# Antibody recognition of archaeal glucose-6-phosphate isomerase

The target is glucose-6-phosphate isomerase from Archaea.

Target sequence: MILNMANSAKIINDSEMKNEKMTSCGKLKVHFADDFREVVVNRIDTGCSTKSHYHNKETQIYLIVEGEGLMKIKNKRTGKVESKNVCSLSTILIPPNHVHQLINIGSSVLVHYEICTPPWREDDELFEEF

Starting antibody Fv, with heavy and light chains each numbered sequentially from their first residue: VH: QVQLQESGPGLVAPSQSLSITCTVSGFSLTKYNVNWVRQPPGKGLEWLGMIFGDDKTLYNSALKSRLSISKDNSKSQVFLKMNSLHTDDTARYYCARSDRGIMDYWGQGTTLTVSS VL: DIVLTQSPASLSASVGETVTITCRASGNVADLVAWYQQKQGKSPQLLVYYADKLEDGVPSRFSGSGSGTQYSLKINSLQPEDFGSYYCQHSYGKHKTFGGGTKLEIK

This is the structural model for those sequences.
Amino acid sequence: MILNMANSAKIINDSEMKNEKMTSCGKLKVHFADDFREVVVNRIDTGCSTKSHYHNKETQIYLIVEGEGLMKIKNKRTGKVESKNVCSLSTILIPPNHVHQLINIGSSVLVHYEICTPPWREDDELFEEF
Amino acid sequence: QVQLQESGPGLVAPSQSLSITCTVSGFSLTKYNVNWVRQPPGKGLEWLGMIFGDDKTLYNSALKSRLSISKDNSKSQVFLKMNSLHTDDTARYYCARSDRGIMDYWGQGTTLTVSS
Amino acid sequence: DIVLTQSPASLSASVGETVTITCRASGNVADLVAWYQQKQGKSPQLLVYYADKLEDGVPSRFSGSGSGTQYSLKINSLQPEDFGSYYCQHSYGKHKTFGGGTKLEIK
Repeated sequence: MILNMANSAKIINDSEMKNEKMTSCGKLKVHFADDFREVVVNRIDTGCSTKSHYHNKETQIYLIVEGEGLMKIKNKRTGKVESKNVCSLSTILIPPNHVHQLINIGSSVLVHYEICTPPWREDDELFEEF
Repeated sequence: QVQLQESGPGLVAPSQSLSITCTVSGFSLTKYNVNWVRQPPGKGLEWLGMIFGDDKTLYNSALKSRLSISKDNSKSQVFLKMNSLHTDDTARYYCARSDRGIMDYWGQGTTLTVSS
Repeated sequence: DIVLTQSPASLSASVGETVTITCRASGNVADLVAWYQQKQGKSPQLLVYYADKLEDGVPSRFSGSGSGTQYSLKINSLQPEDFGSYYCQHSYGKHKTFGGGTKLEIK
């Protein structure tokens, strides 16, 4: 059964988006959402990082647009932790039940897309230290 | 202009059911969440529950068996239903818009008195 | 469910004083704490979100701080319009909880 999938093409330029929202580490704009996915652009301020967290249902893909980051990911089932520097054109797949944190280690804003499947929900963002 | 307005029955007998309507304007119920919060006379605020843009709901765990939150997006209305009322349910009932857990706009509230 | 313990329950202070209200969570709420002001007979109004972010239009004499399980609201140089009740609230997980409130009265 197809729920509310988008039925028309969309082209969205970030500069045209008017609804910027504050986050704990910067700001975001939601470009697109339907019943199956949500596409967000995050900006992480210099000297800031996301809180370490995981999701029970949501898979996220981060696409780094600009800046320098350190990505940390822990598989909750195995306890395995990975850390890797990321930059423009880096792709990060974050399955459910993986603790993750993106740290801005550069001298400018860290910009990345976040693609959530299914869409992000505030009750599916659970904080946990590594 | 973001506005929320509650309307309800005012006075209800014990064991009856409550139905309160929150009518909103200036935002879409598909893009923002709506919370229900109550305040007994002279007491603090108590979160009752919320409805998401996609119609999923969360409830205060102590009240969950008696609460139902629903909405009609086309009428810009959110509904709170509470069954099996007690005199302790006497309170002012608010609806409040939220985004990412932040309740930035509140209605003026409507008073419910549960009395025989 | 995470319980928020707010203290003091009531506080008397004079105009010009600085006061601090605290909010302790029974578990880590990861800075997802907001503070609301409620004047008598009125709806709550958002002051602070994400522990330390000031809502637009709120005077800079208000500030929030804290992390983990301990959070505070500070009001510098109290003004007559600041008297009323204050509530902390967390939005972590599947439930939201308010603190018990702090009534701030004129001494």

Every structure and every ranking described here is computed, not measured, so all statements about binding are predictions.

## Heavy CDR-H2 and the light-chain contacts with T23 and F127

Step 1 combines heavy F52R in CDR-H2 with light Y50H in CDR-L2. The pair ranks far worse than the starting design, which remains the running best. Heavy F52 lies against target R121 and E122, while light Y50 rests on target T23. The model does not place either new side chain reliably, so their contacts are unknown. A plausible factor is that arginine brings positive charge toward target R121, but the histidine may share the blame.

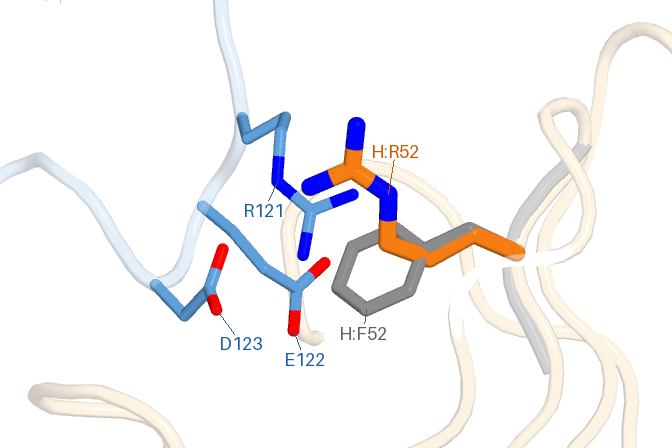
Heavy F52R beside target R121, E122 and D123, with the old side chain in gray, the new one in orange and the target's residues in blue. Here and below, any dashes link polar atoms that lie close in one sampled model; only those that persist from model to model count as bonds in the text.

Step 2 is a single substitution in CDR-L3, light Y92F. It underperforms the running best in silico by a wide margin and is not kept. Light Y92 packs against target L126 and F127, and its side chain hydrogen-bonds to the backbone of F127. Phenylalanine keeps the ring but has no hydroxyl, so that hydrogen bond cannot form. Whether this accounts for the drop is uncertain, as the model gives no dependable placement for F92.

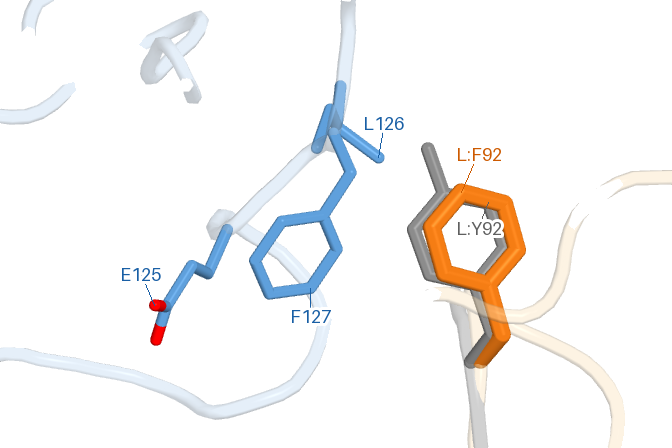
Light Y92F near target E125, L126 and F127.

Step 3 tests light Y92G at the same position. It ranks about level with the starting design, which stays the running best. Glycine has no side chain, and no lasting contact with the target remains at position 92. Elsewhere, light A30 now packs on target K51 and light Y50 on S24, while heavy N33 loses its hydrogen bond to E122. The contacts do not explain why removing the whole side chain costs so much less than removing one hydroxyl.

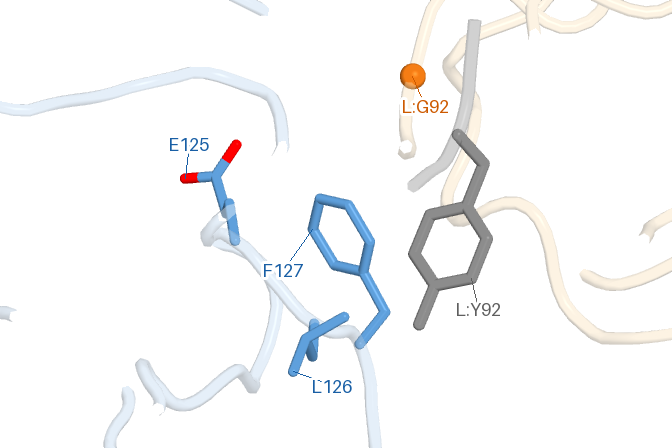
Light Y92G near target E125, L126 and F127.

## Heavy R100, heavy position 31 and the light-chain side of F127

Step 4 makes one substitution in CDR-H1, heavy K31R. It ranks better than the starting design and becomes the running best. Heavy K31 has no lasting contact with the target, and R31 only grazes target A33. Both side chains are positively charged, and arginine is the larger. So slight a contact does not explain the gain.

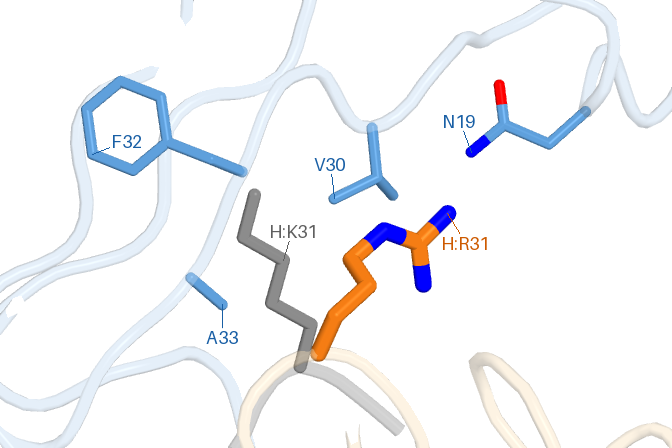
Heavy K31R near target N19, V30, F32 and A33.

Step 5 turns to CDR-H3 with heavy R100G. It ranks far worse, and the running best keeps its arginine. In that design, heavy R100 packs on target L28 and W120 and forms a salt bridge with E38. The variant's own contacts at this position are not predicted with confidence, but glycine can supply neither the charge nor the bulk. Losing both is a likely reason for the fall.

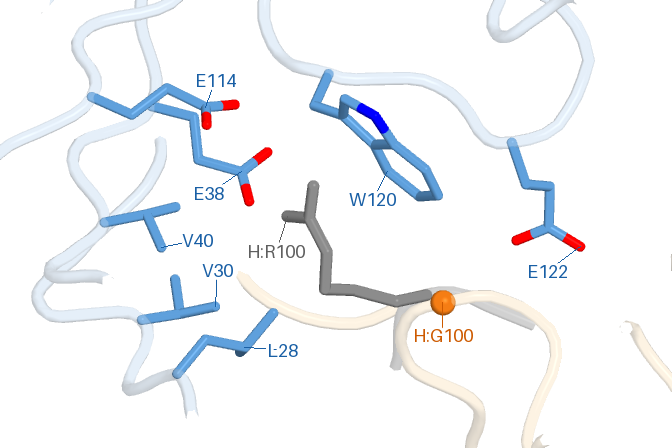
Heavy R100G among target L28, V30, E38, V40, E114, W120 and E122.

Step 6 substitutes a CDR-L1 residue, light A30Y. It outperforms the running best in silico and replaces it. Light A30 already packs on target F127, and Y30 packs on the same residue. The partner is unchanged, but tyrosine offers a much larger, aromatic surface to the target's aromatic ring, which probably helps.

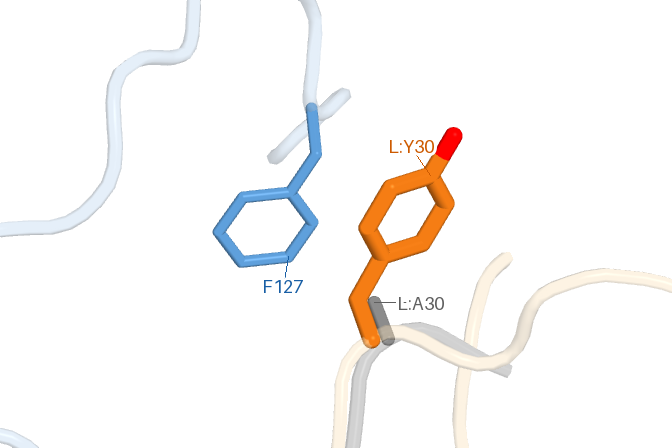
Light A30Y against target F127.

## From the K21–S24 strand to the R121–D123 loop

Step 7 joins two neighbors on the light chain, Y49N in the framework and Y50F in CDR-L2. Together they rank worse than the running best, which is retained. Light Y49 packs on target K21 and M22, and its side chain hydrogen-bonds to the backbone of M22; N49 holds no lasting contact. Light F50 spreads from T23 alone to M22, T23 and S24. Also gone are the packing of heavy R31 on V30, the hydrogen bond from light K53 to the backbone of T23, and the salt bridge between light E55 and target K21. The smaller, non-aromatic N49 may give up more than F50 gains, though the two are not tested apart.

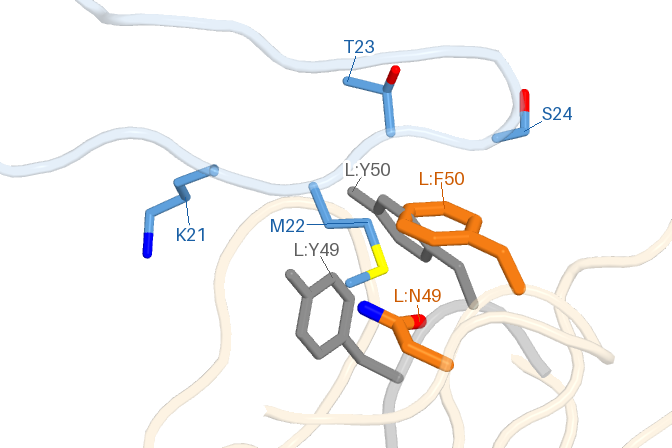
Light Y49N and Y50F along target K21, M22, T23 and S24.

Step 8 changes one CDR-H2 residue, heavy L58F. It ranks far worse and is dropped. Heavy L58 packs on target D123, and so does F58. The only other change is that heavy R31 shifts its packing from target V30 to A33. Phenylalanine is bulkier than leucine, but the listed contacts do not show why the penalty is so large.

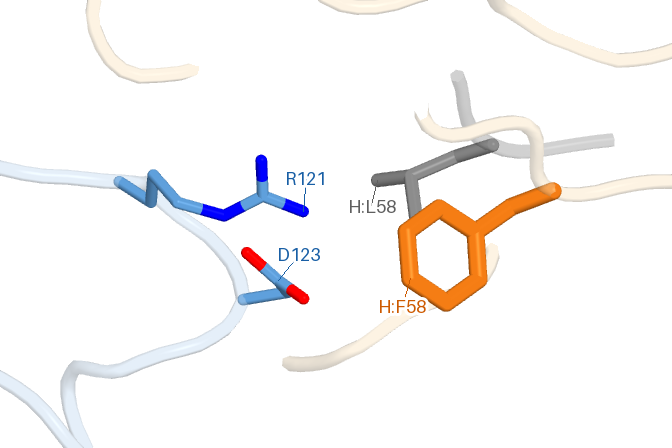
Heavy L58F beside target R121 and D123.

Step 9 pairs heavy K56Q in CDR-H2 with heavy R100S in CDR-H3. The double variant underperforms in silico by a large margin, leaving the running best in place. Heavy K56 packs on target R121 despite their like charges, and heavy R100 keeps its contacts with target L28, W120 and E38. Neither replacement is placed confidently. Serine cannot pair its charge with E38 as arginine does, which fits the result of R100G in step 5, but the share owed to K56Q is unknown.

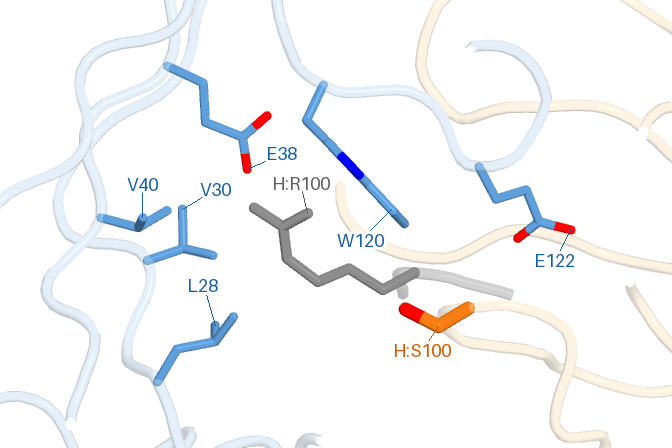
Heavy R100S among target L28, V30, E38, V40, W120 and E122.

Step 10 sets heavy K56R alongside light K94S in CDR-L3. The combination ranks far worse, and the running best stands. Heavy R56 repeats what K56 does, packing on target R121 with like charges close together. Light K94 and S94 both touch target D123 only lightly. Serine does remove a positive charge near an acidic residue, which may matter, but contacts this similar do not account for the drop.

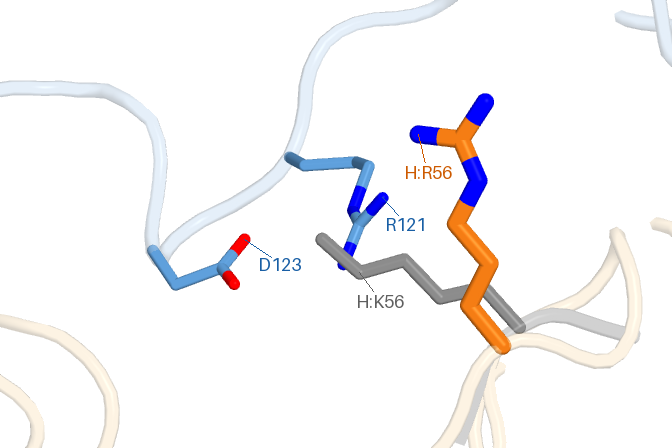
Heavy K56R near target R121 and D123.

## Heavy CDR-H1 and the light-chain approach to L126 and F127

Step 11 is heavy Y32R in CDR-H1. It ranks far worse than the running best and is not carried forward. Heavy Y32 makes only slight contact with target N19, and R32 makes none that lasts. Other contacts disappear too: heavy R31 with V30, the light Y49 hydrogen bond to the backbone of M22, and the light E55 salt bridge with K21. Swapping an aromatic residue for a charged one may disturb this region, but the direct contact is too small to explain the result.

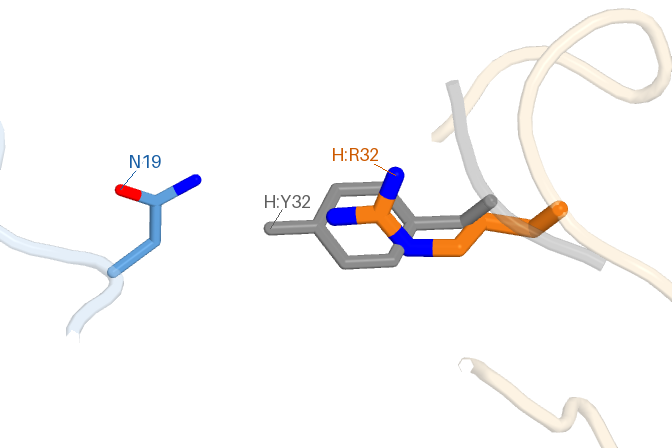
Heavy Y32R near target N19.

Step 12 returns to CDR-L3 with light Y92M. It too falls far below the running best, which keeps its tyrosine. Light M92 still packs on target F127 but loses L126 and the hydrogen bond to the backbone of F127. Light L32 gains packing on F127 and light K53 on S24, while heavy R31 leaves V30, light K53 loses its hydrogen bond to the backbone of T23, and light E55 loses its salt bridge with K21. Methionine cannot replace tyrosine's hydroxyl, yet glycine lacks it as well and ranked level in the starting design, so the cause stays open.

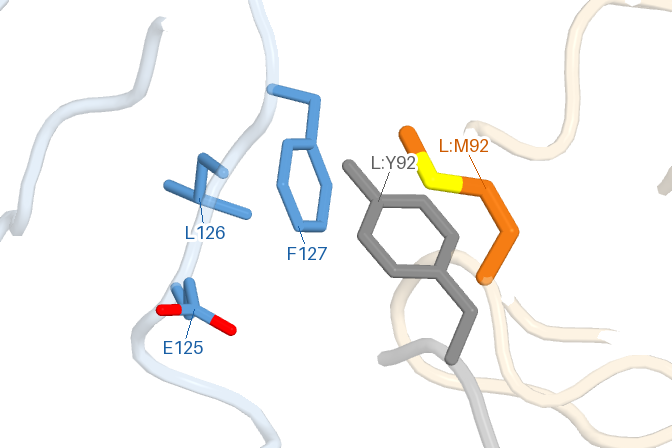
Light Y92M near target E125, L126 and F127.

Step 13 introduces two prolines, heavy L58P in CDR-H2 and light S91P in CDR-L3. The pair ranks far worse and is set aside. Heavy L58 packs on target D123, and light S91 lightly touches E122. The model is unsure where either proline sits. Proline restricts the backbone, so one or both loops may be disturbed, but the trial cannot say which.

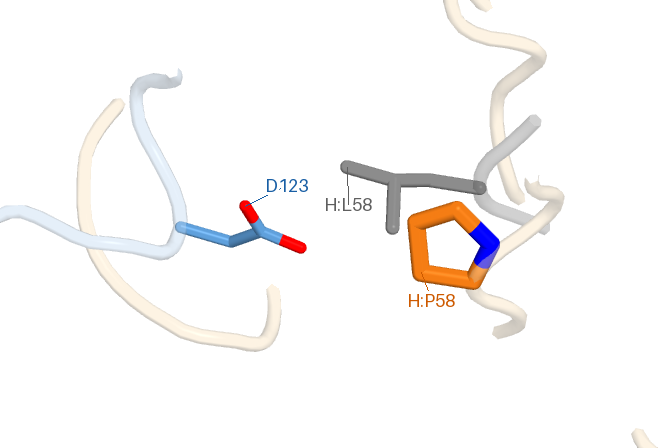
Heavy L58P near target D123.

Step 14 couples heavy N33L in CDR-H1 with light G93Y in CDR-L3. It underperforms badly in silico, and the running best is unchanged. Contact actually grows here: heavy L33 packs on target E122, which N33 only brushes, and light Y93 packs on D123 and L126, where G93 lightly touches E122 and D123. The light K53 hydrogen bond to the backbone of T23 and the light E55 salt bridge with K21 are lost. Leucine is a poor match for a charged glutamate, which may contribute, but the two substitutions are not separated.

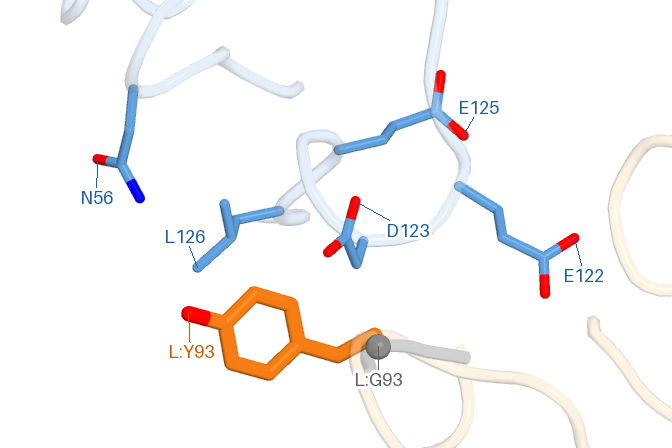
Light G93Y near target N56, E122, D123, E125 and L126.

## Heavy CDR-H3 beside E122 and the edge at N4

Step 15 puts heavy G101R in CDR-H3 together with light Y50V in CDR-L2. The pair ranks better than the running best and takes its place. Heavy G101 offers only a backbone hydrogen bond to target E122. Heavy R101 keeps it, and its side chain adds a hydrogen bond to the backbone of E122, a salt bridge with E125, and packing on W120 and E122. Light V50 moves from T23 to S24. The new positive charge facing E125 is a likely source of the gain, though Y50V may contribute. The light K53 and E55 contacts lost in step 14 are lost here too, so their absence alone does not sink a design.

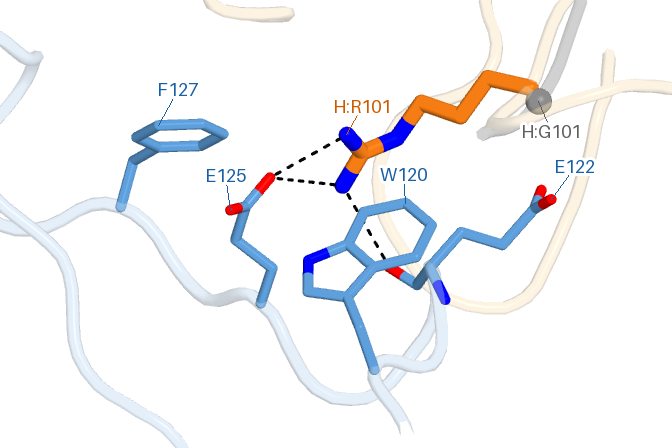
Heavy G101R among target W120, E122, E125 and F127.

Step 16 alters two CDR-H3 residues, heavy D99K and heavy R101M. The result ranks far worse, and the running best holds. Heavy D99 packs on target K21, and R101 makes the contacts gained in step 15. Neither new side chain has a trustworthy position. Lysine would set like charge near K21, and methionine cannot form a salt bridge with E125; either or both may be responsible.

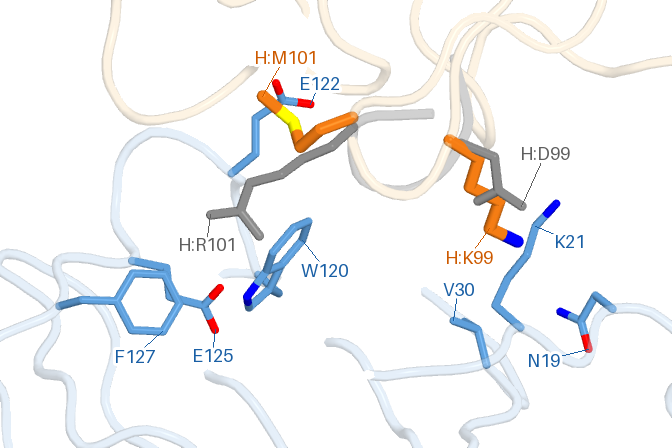
Heavy D99K and R101M among target N19, K21, V30, W120, E122, E125 and F127.

Step 17 is heavy T30S in CDR-H1. It ranks about the same as the running best, which is left as it is. Heavy T30 barely reaches target N4, and S30 has no lasting contact. Both are small and polar, and so little contact is at stake that a near tie is unsurprising.

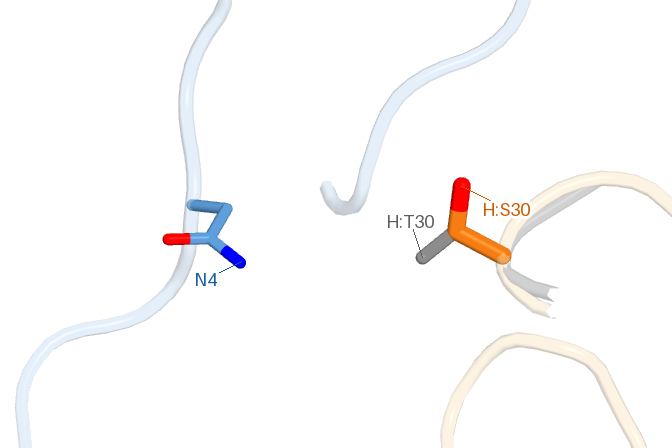
Heavy T30S near target N4.

## The overall best design

The best design is the one from step 15. It carries heavy K31R and G101R with light A30Y and Y50V, and ranks far better than the starting design.

Final design: VH: QVQLQESGPGLVAPSQSLSITCTVSGFSLTRYNVNWVRQPPGKGLEWLGMIFGDDKTLYNSALKSRLSISKDNSKSQVFLKMNSLHTDDTARYYCARSDRRIMDYWGQGTTLTVSS VL: DIVLTQSPASLSASVGETVTITCRASGNVYDLVAWYQQKQGKSPQLLVYVADKLEDGVPSRFSGSGSGTQYSLKINSLQPEDFGSYYCQHSYGKHKTFGGGTKLEIK

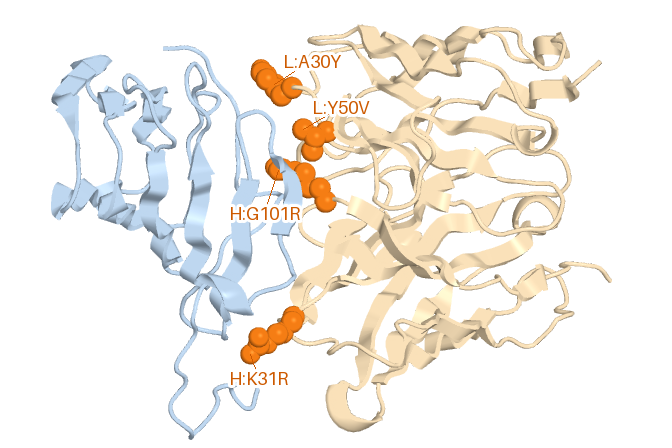
The whole final complex, with the target in pale blue, the binder in pale orange, and the side chains that differ from the start as orange spheres.

## What this target wants from a binder

The predictions favor positive charge opposite the target's acidic residues. Heavy R100 pairs with E38 and packs on L28 and W120; glycine there ranks far worse, and serine does too, though alongside K56Q. Heavy R101 reaches E122 and E125, with its benefit seen only together with light Y50V. In the final model, light K94 and K96 pair with D123 and E122. The reverse holds at target K21 and K51, which face heavy D99 and D104 and light D31, so acidic side chains suit those positions.

Around F127, aromatic side chains look favorable. Light Y30 is the clearest case, as it was tested alone. Light Y92 should stay tyrosine rather than phenylalanine or methionine, although the level result for glycine leaves the reason unsettled.

On the heavy chain, the predictions favor arginine at 31, tyrosine at 32 and leucine at 58, while position 30 tolerates threonine or serine. Keeping F52, N33 and K56 is the cautious choice, since their replacements failed only in combinations. The same goes for light Y49. Light position 50 is unresolved: valine appears in a gain, histidine and phenylalanine in losses, and never alone.

What to avoid is stripping the arginines from CDR-H3, placing like charge near K21 or R121 without good reason, and adding bulk merely to gain contact. Heavy L58F and the N33L + G93Y pair keep or enlarge their contacts and still rank far worse.